Client: How does a small protein hold on to a surface that mixes exposed aromatic and aliphatic side chains with charges and backbone groups in need of hydrogen bonds? My target is an aminotransferase class I/class II large domain-containing protein from flowering plants (Mesangiospermae), and my design is a 64-residue minibinder.

Target: MDETIKFYKENTDIIVDTFKSLGFDVYGGRNAPYVWVHFPGRSSWDVFAEILEKAHVVTTPGSGFGPAGEGFVRVSAFGHRANIKEAAKRIKQLYR

Starting binder: MKKIEILEKLFKLVKEGKALVIDPQIGSPDSDELVYDEETNTARVSVIYPNGNYFRMDLDLDDD

Predicted complex (target, then binder):
């Protein structure tokens, strides 16, 4: 149990640190390995498409969870560390 | 770009192994599919990986 929680916490920290280092507001990641990133003034679908098209990283448009999710994307930390690190690398390149 | 065009690109990139999917789902496999439900205005993208795991994403296409 503790090793599993620690494993996803490290993944979550990688994602959170990546987006924070780029100047984004970041939420979540406390009770589940999902991080919410706010893109002010942008459509969730446009951001989802941009990250997919330019970085080939799959996120989830926040608007799919209702109007309160508009302007956000959800980034999963529930996966293998190597994929998390690669996603972080691509996101840094996209938004540097 | 229209939402359905974005989902078609998602489907293609995942099928070709070019998209980085962090959280592949575990569950009952379906065929590879992109399916639209007119009654709910929702879409489903499913891709089965060679190892038997799969990617699935269900999306609400309504604007917010």
């Amino acid at each position: 149990m503790d090793e599993t929680i620690k494993f996803y916490k490290e993944n979550t920290d990688i994602i959170v640190d990546t987006f924070k280092s780029l100047g984004f507001d970041v939420y979540g990641g406390r009770n589940a390995p999902y991080v919410w990133v706010h893109f002010p003034g942008r459509s969730s679908w446009d951001v989802f498409a941009e990250i997919l098209e330019k970085a080939h990283v799959v996120t989830t448009p926040g608007s799919g969870f209702g109007p309160a999710g508009e302007g956000f994307v959800r980034v999963s930390a529930f996966g293998h560390r190597a994929n998390i690190k690669e996603a972080a690398k691509r996101i840094k390149q996209l938004y540097r | 770009m229209k939402k359905i065009e974005i989902l078609e690109k998602l489907f293609k990139l995942v099928k070709e192994g070019k998209a980085l999917v962090i959280d592949p789902q575990i569950g009952s496999p379906d065929s590879d599919e992109l399916v639209y439900d007119e009654e709910t205005n929702t879409a489903r993208v499913s891709v089965i990986y060679p190892n038997g795991n799969y990617f699935r994403m269900d999306l609400d296409l309504d604007d917010d």

Consultant: The structures and outcomes here are all computed, not measured. The binder's first helix lies against the target helix bearing Trp45, Phe48 and Leu52, while the following binder loop pairs its backbone with target His56 and Val58. Each round makes replacements in the baseline, the best design so far, and is judged against it.

Client: Does the V21I variant show enhanced predicted affinity over the start?

Consultant: No, comparable, so the baseline stays. In the binder's loop, Val21 rests on target Val58. The larger isoleucine instead reaches target Val57, Ser76, Ile84 and Ala87, while binder Met57 picks up Val58. Touching more residues brings no evident benefit here.

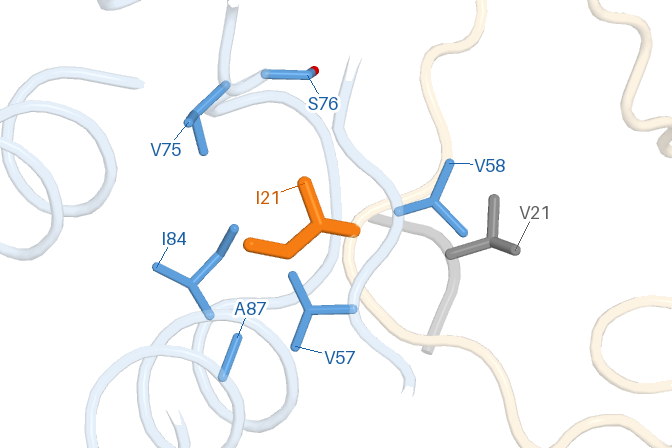
V21I, with the old side chain gray, the new one orange and target residues blue, including Val57, Val58, Ile84 and Ala87. Each close-up shows one of several predicted models, with close polar atoms joined by dashes; the text goes by what most predictions agree on, which may be fewer bonds.

Client: Would K18Y with D23E be expected to strengthen the binder's grip?

Consultant: No, the predicted grip is far weaker. Binder Asp23 hydrogen-bonds to target Ser76 and lies against Phe78, whereas Lys18, in the same binder loop, only grazes target His56 and Arg90. The variant cannot be placed reliably. Glutamate's extra length may spoil a short polar contact, but either replacement could be responsible.

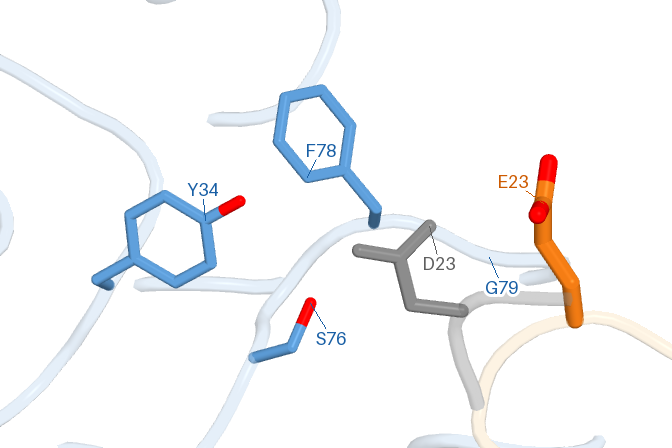
D23E beside target Tyr34, Ser76, Phe78 and Gly79.

Client: Is modelled binding lower or higher after L13T with K18T?

Consultant: Lower. Leu13, on the binder's helix, covers target Leu52 and His56, and a shorter, more polar threonine may cover them poorly. With two replacements and no dependable structure, that is only an inference.

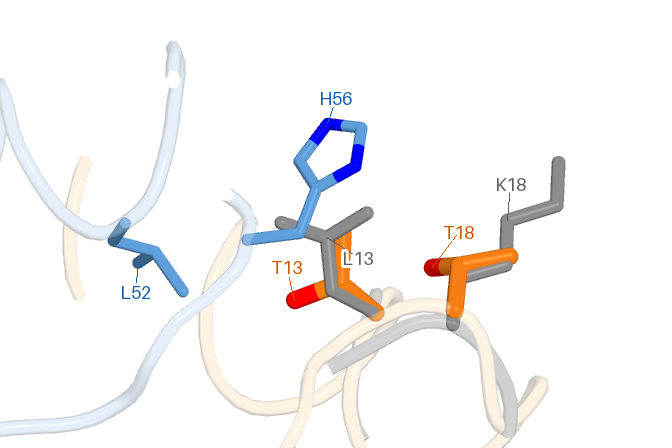
L13T and K18T with target Leu52 and His56.

Client: Would V45L with P50Q make a stronger or a weaker candidate in the predictions?

Consultant: Weaker, they suggest. Neither Val45, in the binder's second strand, nor Pro50, in a binder loop, touches the target consistently, and the variant's placement is uncertain. The contacts do not explain this result.

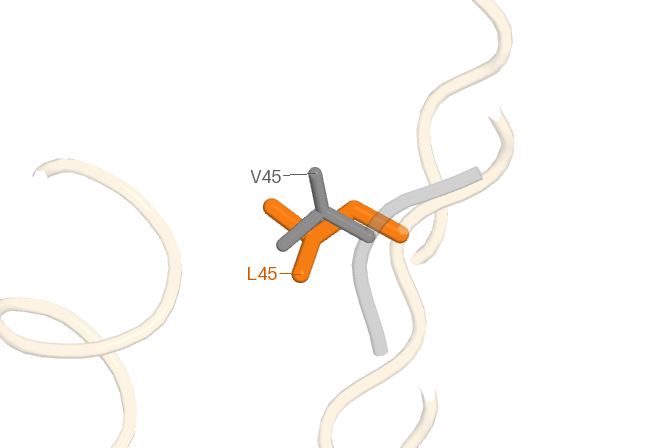
V45L, with no target residue close enough to be drawn.

Client: What is the predicted effect of L20Q on complex formation?

Consultant: It is predicted to be disfavored. Binder Leu20 makes the loop's backbone hydrogen bonds to target His56 and Val58, and nestles among target Val57, Asn83, Glu86, Ala87 and Arg90. Glutamine yields no trustworthy arrangement. Its amide may be costly to remove from water in a space that suits leucine.

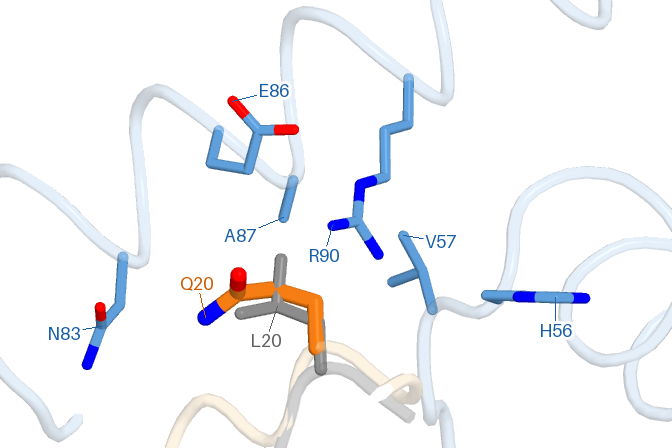
L20Q among target His56, Val57, Asn83, Glu86, Ala87 and Arg90.

Client: Does L20E show enhanced computed affinity over the baseline?

Consultant: No, diminished. One might imagine a salt bridge to target Arg90, but no reliable complex emerges to support it, and target Glu86 is also close. Both polar replacements suggest that this position prefers a hydrophobic side chain.

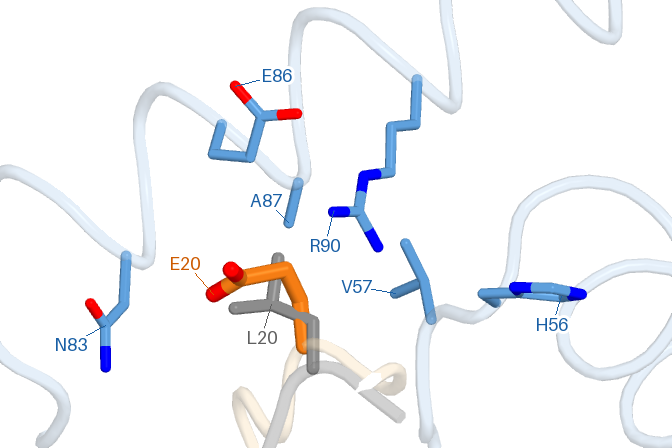
L20E with target residues including Val57, Glu86 and Arg90.

Client: Would K3M with D60H tighten the modelled grip?

Consultant: No, it is predicted to loosen. Lys3, on the binder's helix, leans on target Trp45, which Asp60 in the binder's third strand just brushes. Lysine can suit an aromatic face through both its carbon chain and its charge, but the variant's geometry is unresolved and neither replacement is tested alone.

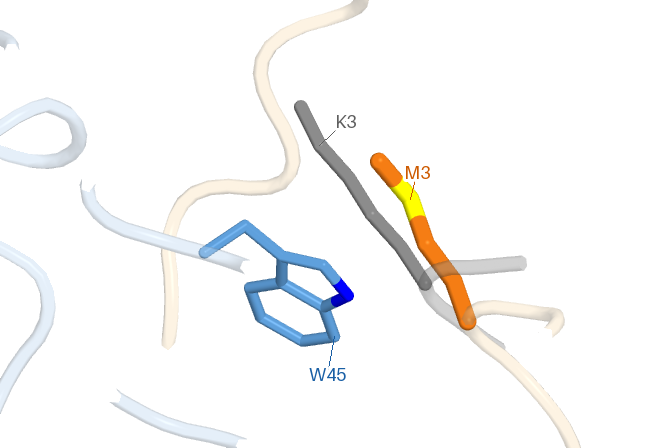
K3M next to target Trp45.

Client: Is predicted binding lower or higher after M1Y?

Consultant: Neither; essentially the same. The binder's terminal Met1 touches target Glu53, and tyrosine extends to target Ala49 and Glu50 too. Contacts from a potentially mobile chain end may be worth little. Methionine stays.

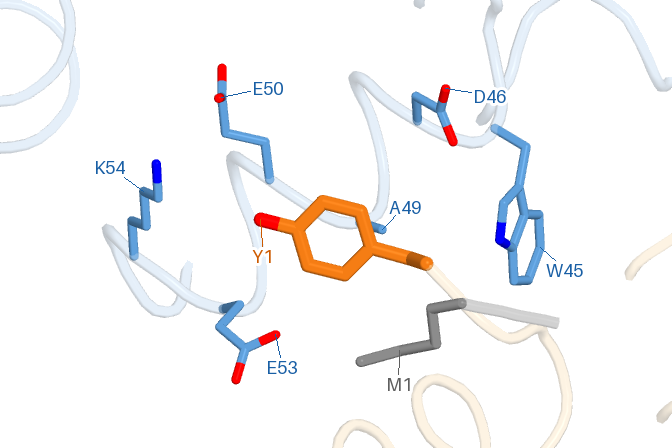
M1Y with target residues including Ala49, Glu50 and Glu53.

Client: Would L10I be a stronger or a weaker predicted candidate?

Consultant: Far weaker, it seems. Leu10, on the binder's helix, sits against target Leu52 and Val58, and its isomer gives no convincing bound structure. Isoleucine is similarly greasy but branches nearer the backbone, so shape probably matters here.

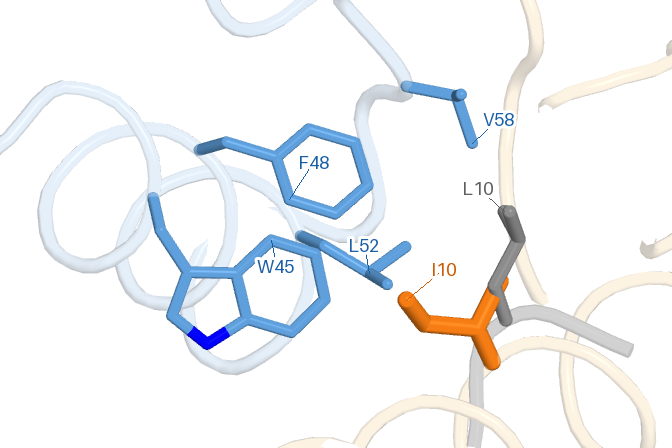
L10I facing target Trp45, Phe48, Leu52 and Val58.

Client: What do you predict for complex formation with L13H?

Consultant: It is predicted to be disfavored. Binder Leu13 contacts target Leu52 and His56, while the histidine variant has no well-defined placement. This time position 13 changes alone, and the result fits the earlier suggestion that leucine suits this patch better than a more polar residue.

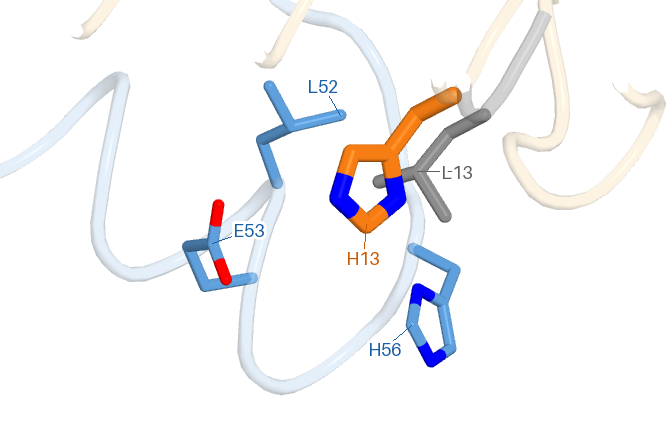
L13H near target Leu52, Glu53 and His56.

Client: Does A19M show enhanced predicted affinity?

Consultant: No, greatly diminished. Binder Ala19 only skims target His56 and Val58, but it adjoins the loop's backbone pairing. Methionine may crowd that close approach, although the modelled complex is too uncertain to show it.

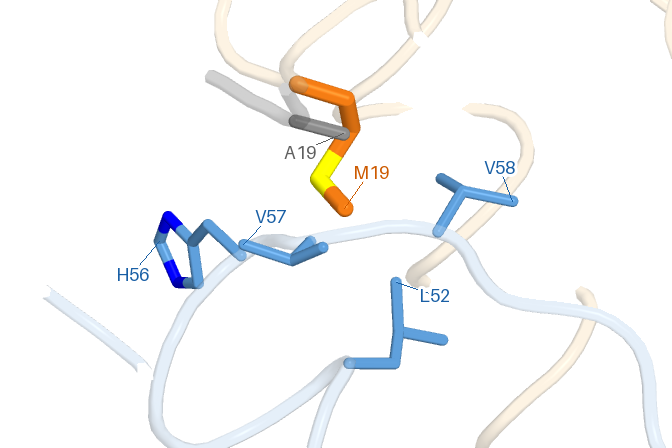
A19M with target Leu52, His56, Val57 and Val58.

Client: Would Y49D be expected to strengthen the hold on the target?

Consultant: Yes, predicted binding strengthens greatly, and this becomes the baseline. Tyr49, in the binder's second strand, has no consistent target contact, whereas aspartate hydrogen-bonds to target Asn83. A compact carboxylate plausibly suits that amide better than a bulky ring does.

The interface also shifts. Binder Ile6 trades target Phe48 for Glu53, binder Leu10 gains Phe48, and binder Lys18 forms a backbone hydrogen bond with target Arg90. Binder Leu13 and Leu20 lose target Leu52 and Val57, respectively. The new aspartate bond may therefore be only part of the reason.

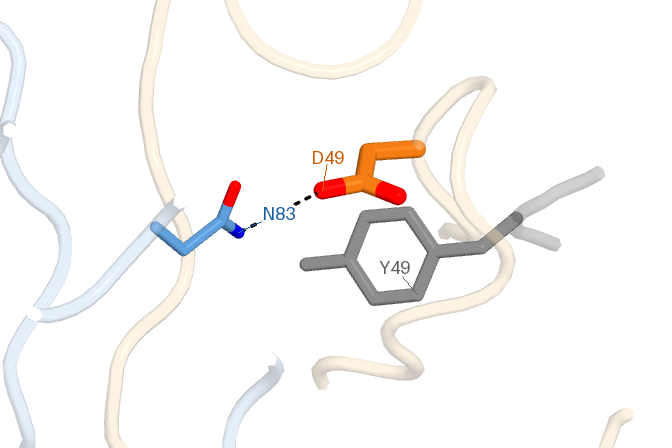
Y49D near target Asn83, with the old binder laid onto the new pose.

Client: Is computed binding lower or higher after L59V?

Consultant: Higher, and the replacement is carried forward. Both side chains, on the binder's third strand, touch target Trp45, and binder Ile6 now regains target Phe48. Valine is smaller and favors strands, so it may let the neighboring side chains settle more comfortably.

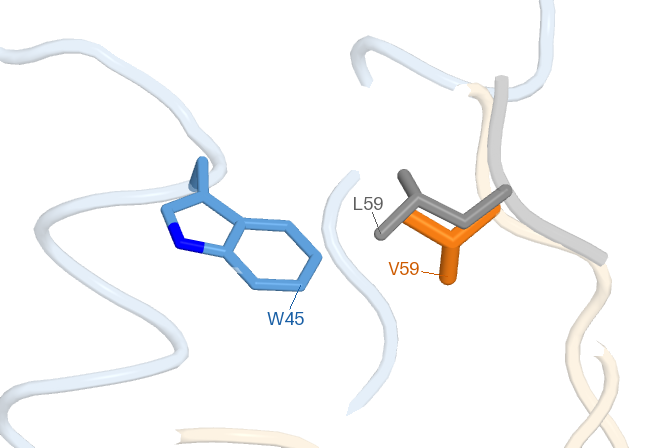
L59V beside target Trp45.

Client: Would I6E with K9I make a stronger or a weaker candidate?

Consultant: Stronger, by prediction, and both join the baseline. On the binder's helix, Ile6 touches target Trp45, Phe48, Ala49 and Glu53. Glutamate exchanges Phe48 for Leu52 in that set and brings its negative charge near Glu53. Binder Lys9 gives up a salt bridge to Glu53, and its replacement scarcely reaches Leu52.

Elsewhere, binder Lys18 moves its backbone hydrogen bond from target Arg90 to His56, and binder Leu20 recovers target Val57. The charge changes look unfavorable, so the contacts offer no clean explanation, and neither replacement can take the credit alone.

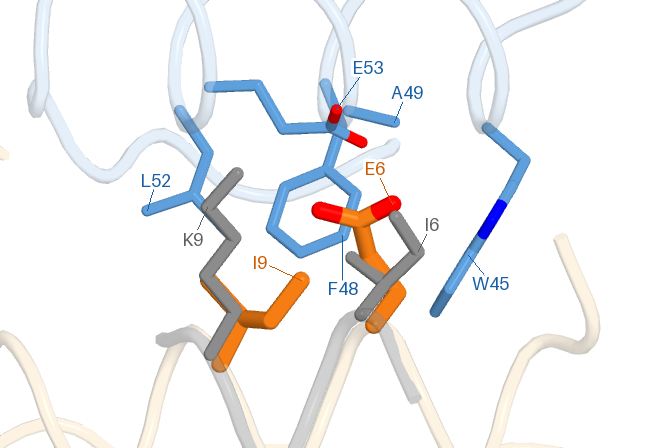
I6E and K9I with target Trp45, Phe48, Ala49, Leu52 and Glu53.

Client: How is P24L with N53H predicted to affect complex formation?

Consultant: It is predicted to disfavor it. In the binder's loop, leucine keeps Pro24's contacts with target Phe78 and Gly79 and adds a backbone hydrogen bond with target Ser76. In the third strand, binder Asn53 hydrogen-bonds to target His80; histidine instead rests against His80 and bonds to target Asn83.

Binder Asp23 also rearranges its contacts, while binder Lys18 loses its bond with target His56 and binder Ile22 loses Asn83. The loop's adjustment may cost more than the new bonds return, though this round cannot separate the replacements.

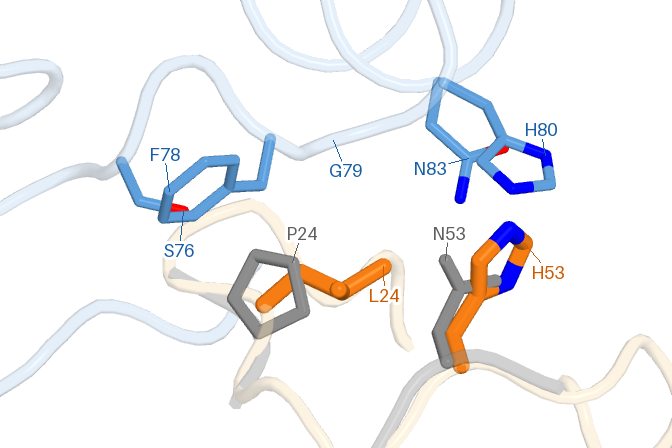
P24L and N53H with target Ser76, Phe78, Gly79, His80 and Asn83.

Client: Does L10Y show enhanced modelled affinity over the baseline?

Consultant: No, sharply diminished. Binder Leu10 fits against target Phe48, Leu52 and Val58. Tyrosine keeps the first two and hydrogen-bonds to target Glu53, but loses Val58. Binder Glu6 also stops packing against target Trp45, Ala49 and Leu52, though it gains a hydrogen bond to Trp45. As with isoleucine, the likely problem is shape, with the larger ring apparently disturbing the helix's fit.

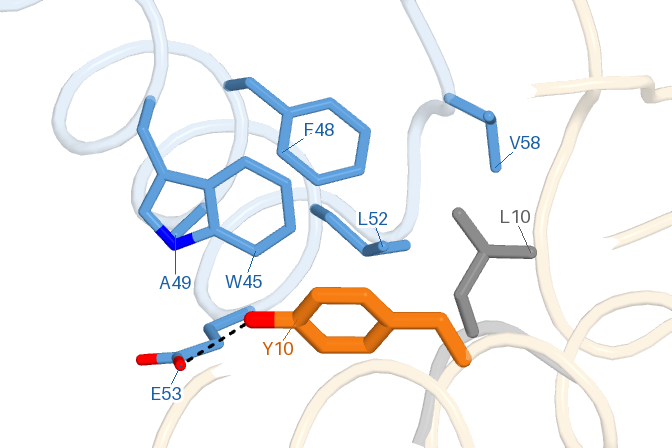
L10Y among target residues including Phe48, Leu52, Glu53 and Val58.

Client: Would V14A strengthen the predicted grip?

Consultant: No, it weakens it. Val14, on the binder's helix, lightly touches target Val58, and alanine makes no lasting contact. Despite some gains elsewhere, binder Leu10, Lys18 and Leu20 lose their contacts with target Phe48, His56 and Ala87, respectively. Valine may help by supporting its neighbors.

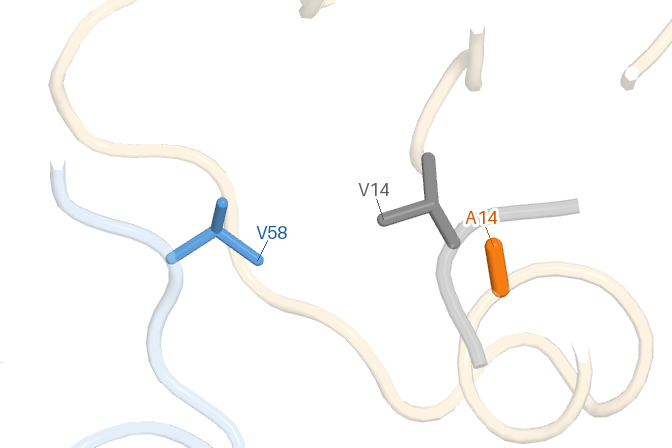
V14A near target Val58.

Client: Is expected binding lower or higher after P24M?

Consultant: Lower. Like leucine, methionine retains target Phe78 and Gly79 and adds a backbone hydrogen bond with Ser76, and the same changes follow at binder Lys18, Ile22 and Asp23. Replacing proline alone is thus enough to produce them, which suggests that its ring holds the loop in a useful shape.

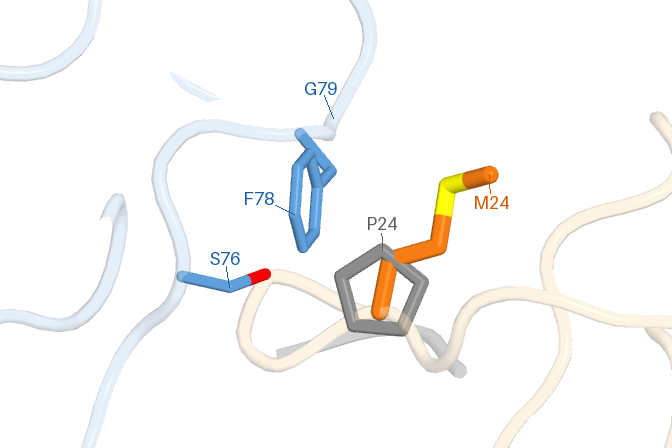
P24M with target Ser76, Phe78 and Gly79.

Client: Would N53D be a stronger or a weaker candidate?

Consultant: Neither; it is predicted to be about equivalent, so asparagine stays. Binder Asn53 hydrogen-bonds to target His80. Aspartate keeps that partner, adds bonds to its backbone and to target Asn83, and touches target Gly79. The cost of drawing a charge out of water, or the accompanying shifts in loop contacts, may cancel those gains.

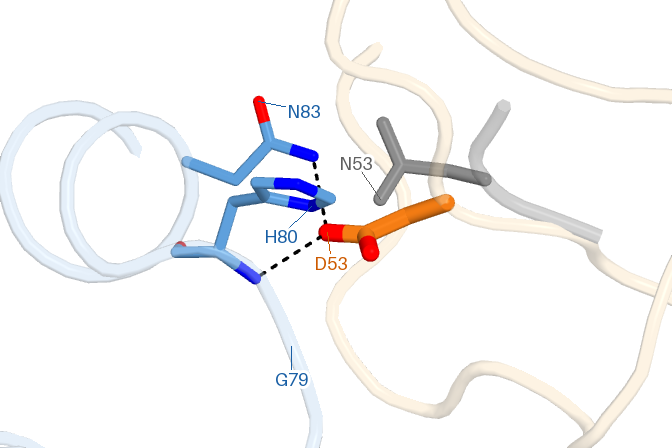
N53D beside target Gly79, His80 and Asn83.

Client: Which design comes out best overall?

Consultant: The one carrying I6E, K9I, Y49D and L59V. It ranks far above the start in predicted binding, and its interface is modelled with confidence.

Final binder: MKKIEELEILFKLVKEGKALVIDPQIGSPDSDELVYDEETNTARVSVIDPNGNYFRMDVDLDDD

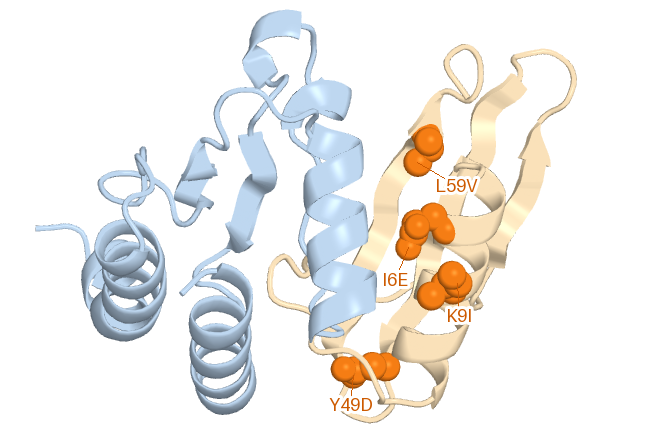
The whole final complex, with the target pale blue, the binder pale orange and side chains that differ from the start as orange spheres.

Client: So what does this target want from a binder?

Consultant: The predictions favor closely fitted hydrophobic cover over target Trp45, Phe48, Leu52 and Val58. On the binder, that means leucine at position 10, with Leu13 and Val14 nearby, while Lys3, Glu6, Leu7, Met57 and a compact Val59 surround the target's tryptophan. Binder Glu6 and Ile9 are supported only as a pair.

They also favor a binder loop that pairs its backbone with target His56, Val58 and Ser76. That loop carries a small Ala19, hydrophobic Leu20 and Ile22, a rigid Pro24, and Asp23, which in the final model hydrogen-bonds to target Thr60 and forms a salt bridge with target Arg74. Near target His80 and Asn83, small polar side chains do well: asparagine or aspartate at binder position 53, and aspartate at 49, although its bond to Asn83 does not persist in every model.

The predictions argue against polar residues at binder positions 13 and 20, bulk at 19, a different shape at 10, trimming 14, and losing the proline at 24. They favor preserving the fit of helix and loop over simply adding contacts.